# A minibinder on the C-terminal strand of a UPF0102 protein

The surface covered by the binder was a strand near the target's C-terminus, the loop following it, and a neighboring patch of hydrophobic side chains. The target was UPF0102 protein GX955_03260 from Treponema sp., and the binder was a helical protein of 85 residues.

Target sequence: MQKLKSTPLSTSEKGKKGEERAVRYLVEKNYEILEQNWRTRKGEIDIIAKQDECIIFVEVKTIPKGNIDTLSRLLDKQKQEKILKTAKYYLENNRQYSNYYIRFDVLVMGLASLEEVYHIENAFLE

Starting binder sequence: SDEEELLNEIKEHFSMMNWTKSRKKYINAFFESEDFKEVFAKLLSKLLEAKEAGASEEEIKEVKDKAKKIANIAFSFYVKKLENQ

Co-folded model of the target and the binder:
């Protein structure tokens, strides 16, 4: 018989669970995962994925309360600019994708539950 | 009119974005939906408020850029709602 584990999740563990759910979601939607937690001197990207002829740079947001106020954080121009610079660096080092379409998406978890994924395609604009 | 101009800019923006095939089929329905109409009314109101306050051309461009991002978010929620039905 298997024991049930009832230990509450810490903030760090909820973040890790959100990222794990995000990867599962993308794989279920037939994305190929190219990188996870890709860090450089220029910045970091949570997930880099490929689908068809498109490279998708993904930010994962785990929000402890589901409300509309938290969506304004997707409009943080400084963070978007850093992600854009980091993505350009990735593409410069991966020239096989030079003719691919590029997309910047956000996966939001926690609005209803950690298993509920809100996938915002084209969340970042150039 | 400012209304027609903003609507056309949002629609043009959507036509230029790289949506997945599964979502692209919902774009026209979204623009006819009450979900979009509610969001658009708020976006238009913010644009008109900025113009009445004497916003510069650059500030107006920023308002429109934010409107496009908010429309993208609203569209994603619209699709999610349909998928949950």
């Amino acid at each position: 018989m298997q024991k049930l584990k009832s230990t509450p999740l810490s903030t760090s563990e909820k973040g890790k669970k959100g990222e794990e759910r995000a990867v599962r979601y993308l794989v279920e939607k037939n994305y190929e995962i190219l990188e996870q937690n890709w860090r450089t001197r220029k910045g970091e990207i949570d997930i880099i994925a490929k689908q068809d002829e498109c490279i998708i740079f993904v930010e994962v947001k785990t929000i402890p309360k589901g409300n509309i106020d938290t969506l304004s954080r997707l409009l943080d121009k400084q963070k978007q600019e850093k992600i854009l610079k980091t993505a350009k660096y990735y593409l410069e080092n991966n020239r096989q994708y030079s003719n691919y379409y590029i997309r910047f998406d956000v996966l939001v978890m926690g609005l209803a539950s950690l298993e509920e994924v809100y996938h915002i395609e084209n969340a970042f604009l150039e | 009119s400012d209304e027609e101009e903003l609507l056309n800019e949002i629609k043009e923006h959507f036509s230029m974005m790289n949506w997945t095939k599964s979502r692209k089929k919902y774009i026209n329905a979204f623009f006819e939906s009450e979900d979009f109409k509610e969001v658009f009314a708020k976006l238009l109101s913010k644009l008109l408020e900025a113009k009445e306050a004497g916003a510069s051309e650059e500030e107006i461009k920023e308002v429109k850029d934010k409107a496009k991002k908010i429309a993208n978010i609203a569209f994603s929620f619209y699709v999610k709602k349909l998928e949950n039905q």

All structures and outcomes were computed, with each effect judged by comparing predicted interfaces, and nothing was measured. Each round mutated the parent, meaning the best design up to that point.

At the start, the binder's M17, W19 and T20, in the loop after helix 1, lay against target E121 and N122. Helix 4 ran along the same stretch, with binder F77 resting on target L71, L111 and Y118.

## The hydrophobic patch and the strand beside it

Round 1 changed R to A at position 23 and F to W at position 77. Bearing these substitutions, the binder was predicted to bind much less strongly. Binder R23, in helix 2, had hydrogen-bonded to the backbone of target H119 and packed on E121, both beyond alanine's effective reach. The bulkier W77 kept target L71 and Y118 but lost L111. Either change could have been responsible.

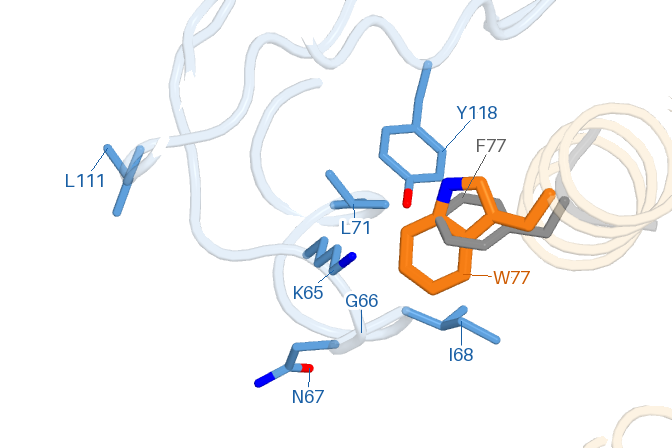
F to W at position 77 near target L71, L111 and Y118, with the old side chain gray, the new one orange and target residues blue. Each close-up shows one of several predicted models, with close polar atoms joined by dashes; the text counts only contacts that most of the models share.

Round 2 combined N to D at position 18, K to L at positions 68 and 69, and F to K at position 77. The predicted binding was weaker than the parent's. Binder K77 made a salt bridge with target D69 but left L71 and L111, possibly a poor trade on a hydrophobic patch. Binder L69 moved to target S72, giving up the lysine's packing and its hydrogen bond to Q80. Binder D18 packed on target Y101, while L68 found no stable partner.

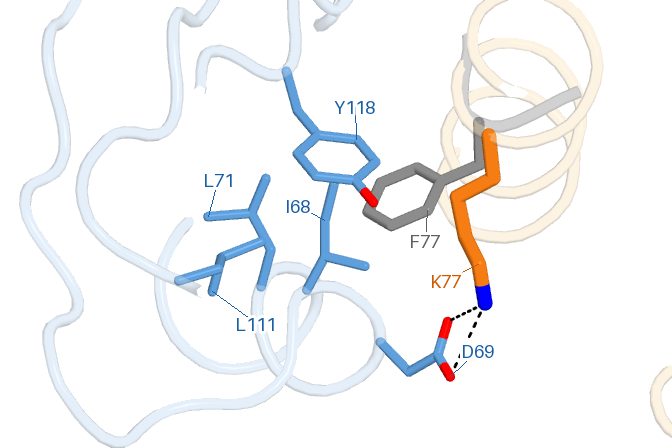
F to K at position 77, with target I68, D69, L71 and Y118.

Round 3 made M to L at position 17 and F to P at position 77. Carrying both, the binder was expected to bind worse than the parent. Binder L17 retained the packing on target N122, but P77 only grazed Y118. Proline offers little reach and lacks the amide hydrogen a helix needs, making it the likelier culprit.

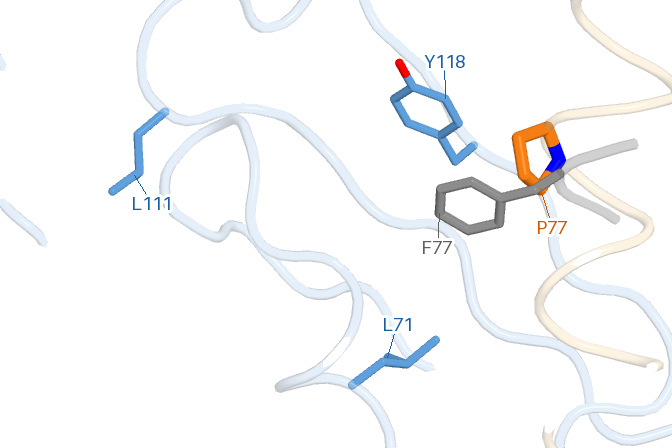
F to P at position 77, with target L71, L111 and Y118.

Round 4 introduced T to S at position 20 and S to N at position 76. The computed change in binding was an increase, and this design became the parent. Binder S20 kept threonine's hydrogen bonds to target E121, while N76 exchanged serine's bond to the H119 backbone for one to the E121 backbone. Binder N18 also began bonding to target I102 and R103. Better polar pairing probably helped, though neither mutation was isolated.

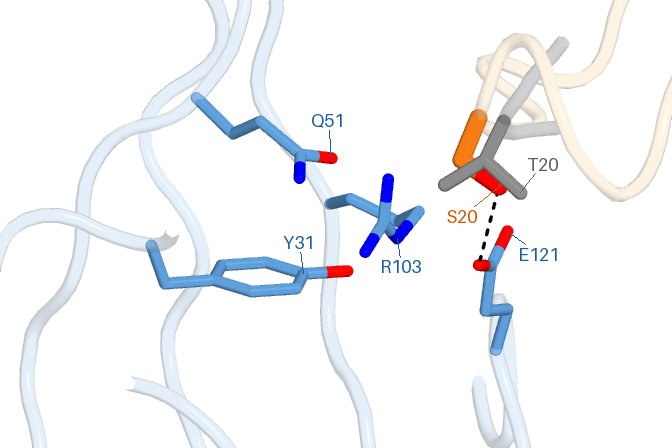
T to S at position 20, with target Q51, R103 and E121.

Round 5 changed F to L at position 77 alone. As a result, predicted affinity was gained, and the leucine was carried forward. It kept the contacts with target I68, L71 and Y118, lost I120 and reached N67. The patch evidently did not require an aromatic ring, and a smaller, branched hydrophobic side chain may have fitted more easily.

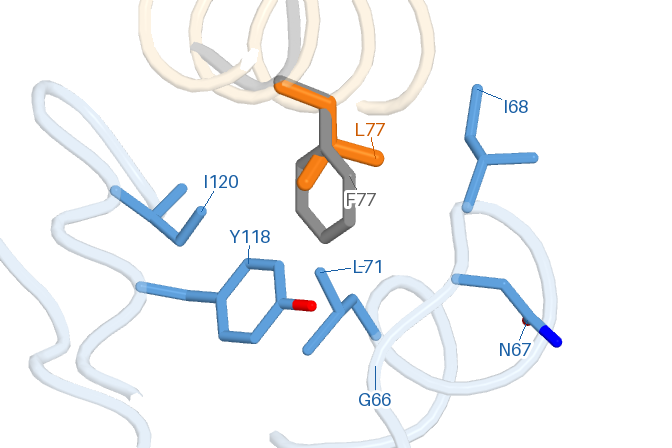
F to L at position 77, with target N67, I68, L71, Y118 and I120.

## The binder's loop and the target's backbone

Round 6 made W to E at position 19 and K to R at position 21. This binder was expected to bind far less avidly than the parent, and it could not be placed reliably on the target. Binder W19 had packed on target E121 and N122, whereas K21 had only brushed D52. Replacing a broad ring with an acid next to E121 plausibly cost packing and added repulsion.

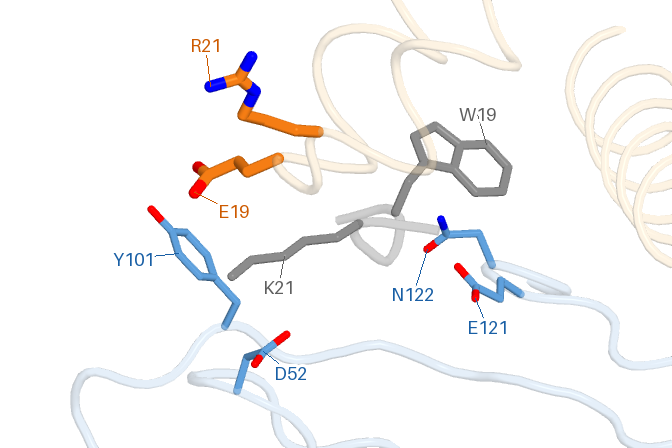
W to E at position 19 and K to R at position 21, laid onto the parent's pose near target D52, E121 and N122.

Round 7 paired N to E at position 18 with I to H at position 70. Bearing these, the binder was modelled as binding much less strongly. Binder E18 still packed on target Y101 but lost the hydrogen bonds to I102 and R103; unlike asparagine, glutamate has no side-chain donor to offer. Binder H70 lost the packing on target I68. The two effects could not be separated.

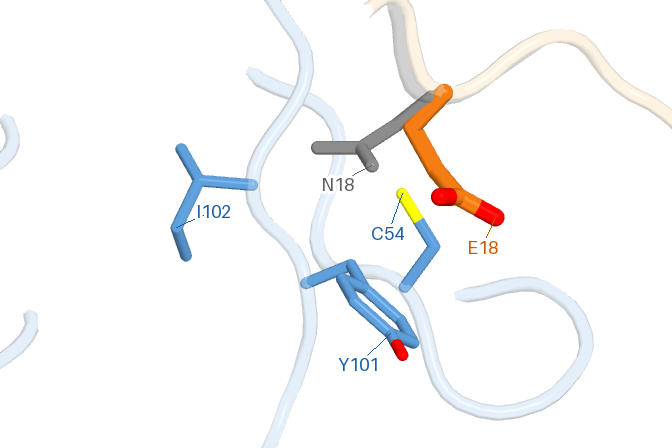
N to E at position 18, with target C54, Y101 and I102.

Round 8 changed S to A at position 20, R to H at position 23, N to R at position 72 and L to N at position 77. The prediction was for greatly weakened binding, with no dependable pose. The first three replaced side chains that had bonded to target E121, H119 and N122, respectively, and the fourth put a polar group at the hydrophobic patch.

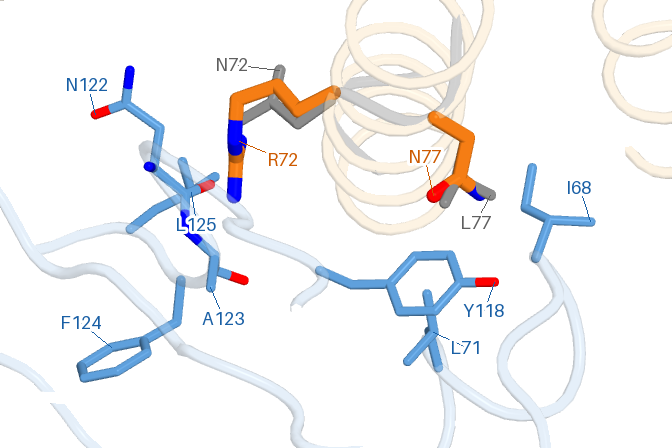
L to N at position 77 and N to R at position 72, laid onto the parent's pose near target L71, Y118 and N122.

## Helix 4 and the rim of the site

Round 9 combined K to L at position 69, I to D at position 70, A to I at position 74 and K to H at position 80. Carrying these, the binder was predicted to bind better, and all four passed into the new parent. Binder K69 had by then been making little contact, whereas L69 packed on target L125, a natural hydrophobic pairing. Binder H80 stayed on target Y118 and hydrogen-bonded to E116 instead of V117. Binder D70 gave up target I68, and I74 had no lasting contact. Positions 69 and 80 offered the likeliest explanation, although L69 had also appeared in the weaker design of round 2.

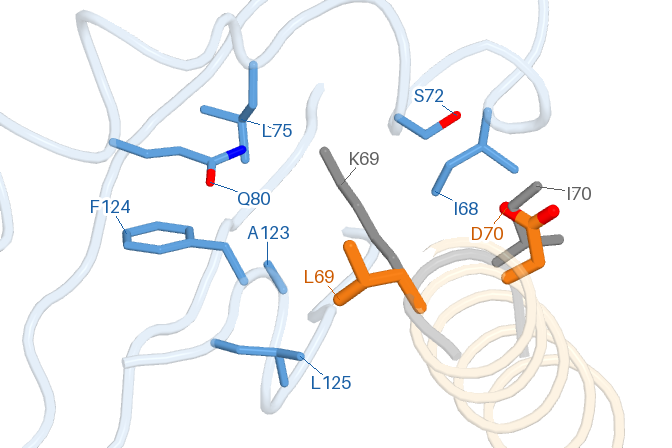
K to L at position 69 and I to D at position 70, with target I68, S72, L75 and L125.

Round 10 changed N to H at position 18. The computed binding showed essentially no change, so the parent stayed. Binder H18 kept the packing on target Y101 without the bonds to I102 and R103. Those bonds therefore seemed dispensable here, suggesting that round 7 had suffered instead from the acidic charge or from its other mutation.

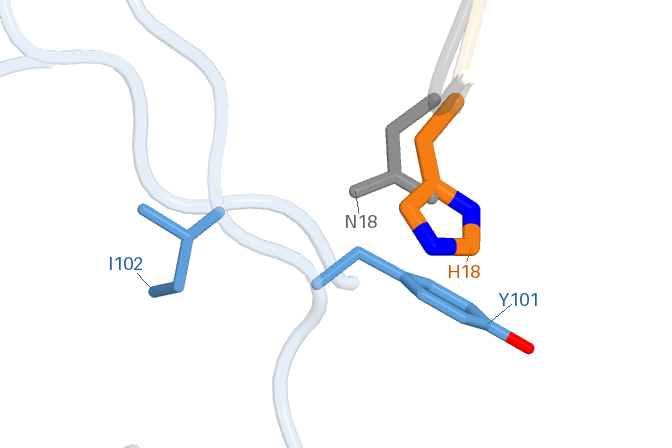
N to H at position 18, with target Y101 and I102.

Round 11 made K to P at position 25 and N to V at position 72. As a result, predicted affinity was neither clearly gained nor lost, and neither was kept. Position 25 stayed off the interface. Binder V72 replaced a hydrogen bond to the backbone of target N122 with packing on that residue, and a new salt bridge from binder K21 to target D52 may have helped compensate.

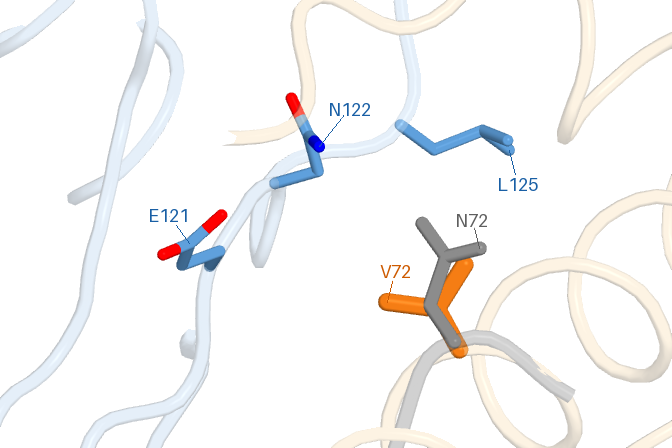
N to V at position 72, with target E121, N122 and L125.

Round 12 changed L to E at position 69, N to L at position 76, L to M at position 77 and E to G at position 83. This variant was expected to bind far less avidly, and its placement was uncertain. An acid replaced the leucine that had lain on target L125, and binder L76 could not supply asparagine's hydrogen bond to E121. The other two mutations could also have contributed.

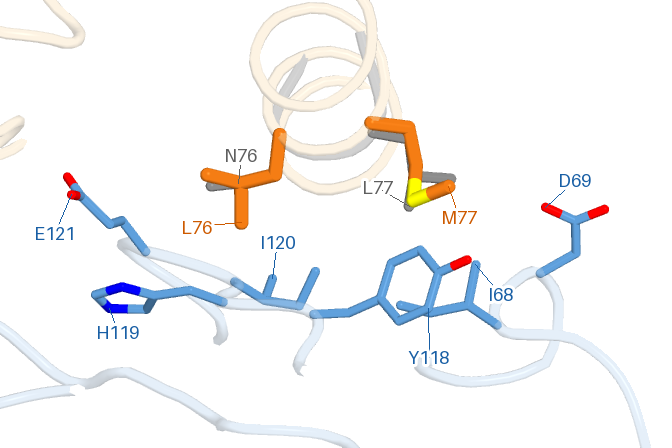
L to M at position 77 and N to L at position 76, laid onto the parent's pose near target Y118, I120 and E121.

## Around target E121 and along helix 4

Round 13 changed S to N at position 20. Bearing this substitution, the binder was predicted to bind less strongly. Its backbone still bonded to target E121, but the side chain turned to Q51 and gave up serine's bond to E121. A short hydroxyl apparently suited this spot better than a longer amide, even though binder R23 gained a salt bridge to E121.

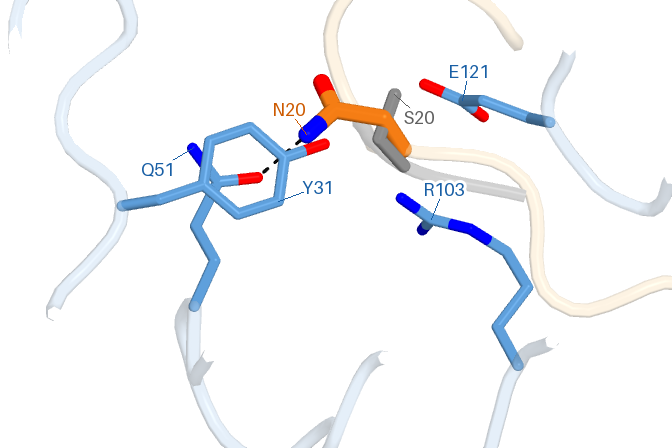
S to N at position 20, with target Q51 and E121.

Round 14 changed D to E at position 70. Predicted binding was about level with the parent, which was retained. Binder D70 had only skimmed target S72, and E70 made no consistent contact, so lengthening the acid probably had little to disturb.

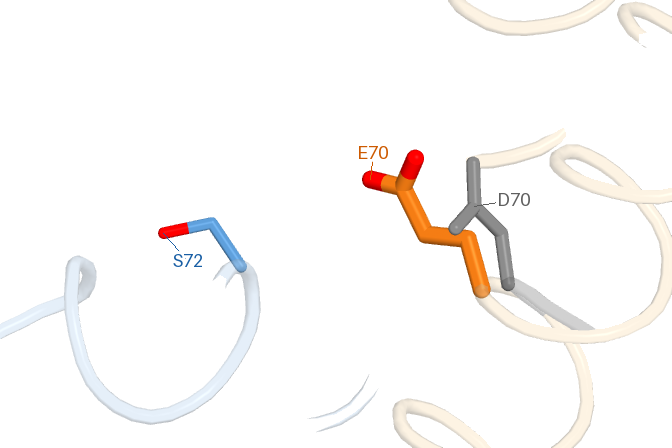
D to E at position 70, with target S72.

Round 15 combined R to Y at position 23, L to V at position 69, I to M at position 73 and N to F at position 76. Carrying these, the binder was computed to bind far worse, without a trustworthy pose. Aromatic rings replaced the side chains that had bonded to the backbone of target H119 and E121, plausibly crowding the strand. Packing on target L125 and S72 may also have suffered.

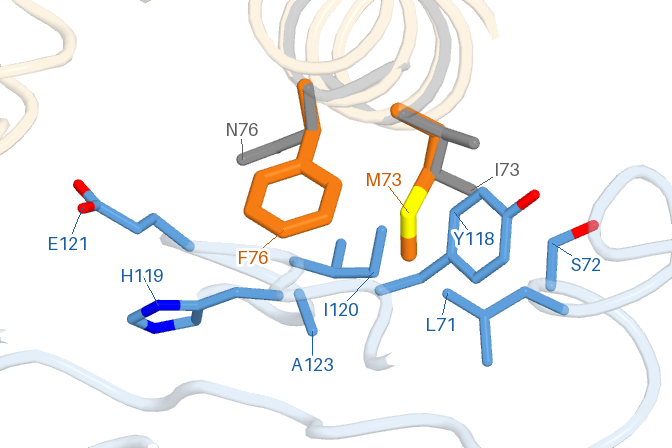
I to M at position 73 and N to F at position 76, laid onto the parent's pose near target S72, I120 and E121.

Round 16 made M to Q at position 17, N to F at position 18, and N to D at positions 72 and 76. The modelled change was a large decrease in binding, again with no reliable placement. Aspartate has asparagine's shape but cannot donate to a backbone carbonyl, and both new acids would have sat near target E121. Binder Q17 was also more polar than the methionine that had covered target L125.

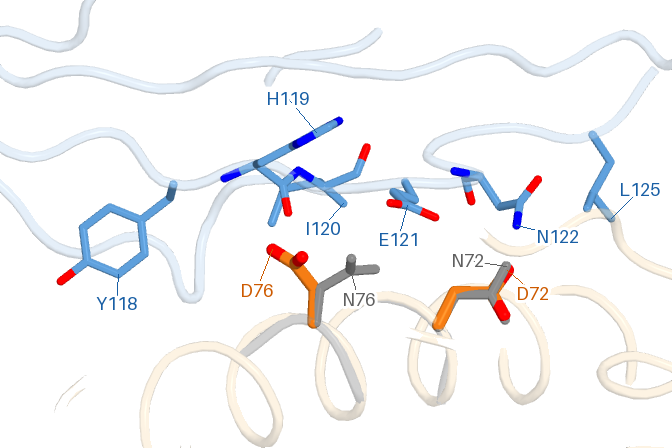
N to D at positions 76 and 72, laid onto the parent's pose near target I120, E121 and N122.

Round 17 restored four starting residues: S to T at position 20, I to A at position 74, N to S at position 76 and H to K at position 80. As a result, predicted affinity was lost. Binder T20 kept its bonds to target E121, but S76 lacked asparagine's bond, and K80 returned from target E116 to V117. Binder H13 and M17 also came off target L125. This supported the earlier changes as a group.

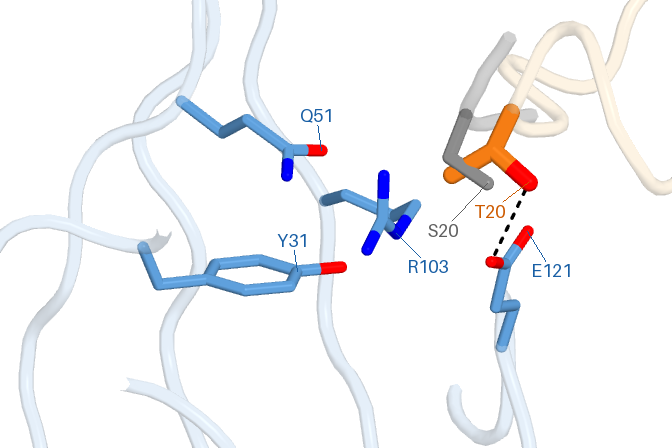
S to T at position 20, with target Q51, R103 and E121.

Round 18 changed E to A at position 83. This binder was expected to bind far less avidly, and no pose was convincing. Binder E83 had made no persistent contact with the target, so the contacts did not explain the result.

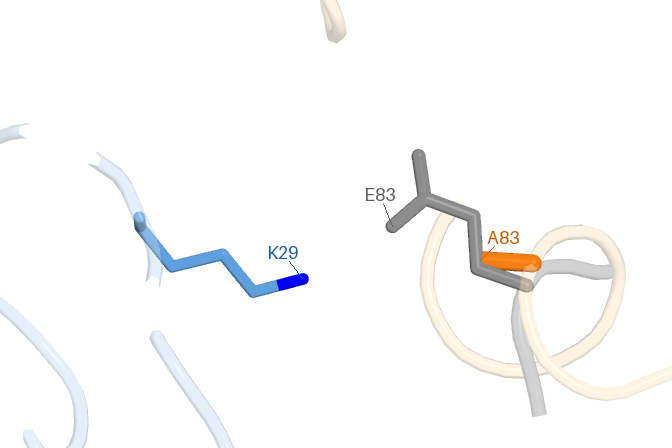
E to A at position 83, laid onto the parent's pose, with target K29.

## The interface as a whole

The best design came from round 9. It carried S20, L69, D70, I74, N76, L77 and H80, had a confidently modelled interface, and was predicted to bind far better than the start.

Final binder sequence: SDEEELLNEIKEHFSMMNWSKSRKKYINAFFESEDFKEVFAKLLSKLLEAKEAGASEEEIKEVKDKAKLDANIIFNLYVHKLENQ

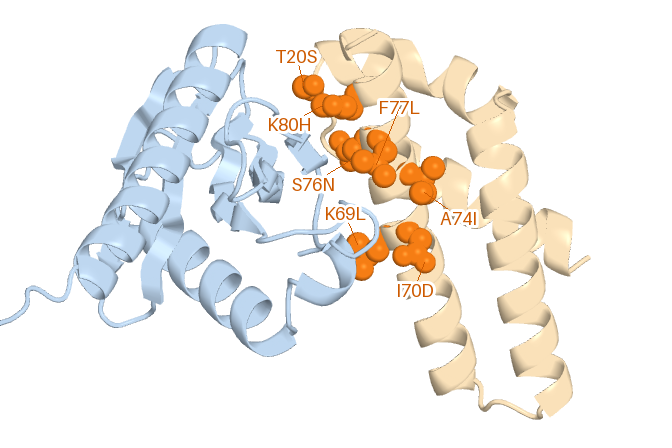
The final complex, with the target pale blue, the binder pale orange and side chains that differ from the start as orange spheres.

The predictions favored a binder that supplied hydrogen bonds along target H119 to N122 and covered the hydrophobic residues on either side. At the center, they favored a small hydroxyl at binder position 20, an amide at 76 and arginine at 23, with W19 lying over target E121 and N122. On the flanks, they favored leucine at 77 against target Y118, histidine at 80 beside E116, and H13, M17 and L69 around target L125. Single mutations supported only S20 and L77 among these; the rest were inferred from contacts and grouped changes.

Histidine at 18, valine at 72 and either acid at 70 appeared tolerable. The predictions argued against asparagine at 20 and, less directly, against new acids near target E121, large hydrophobic groups at 76, and tryptophan, proline or polar residues at 77. They also favored keeping binder E83, for reasons the interface did not reveal.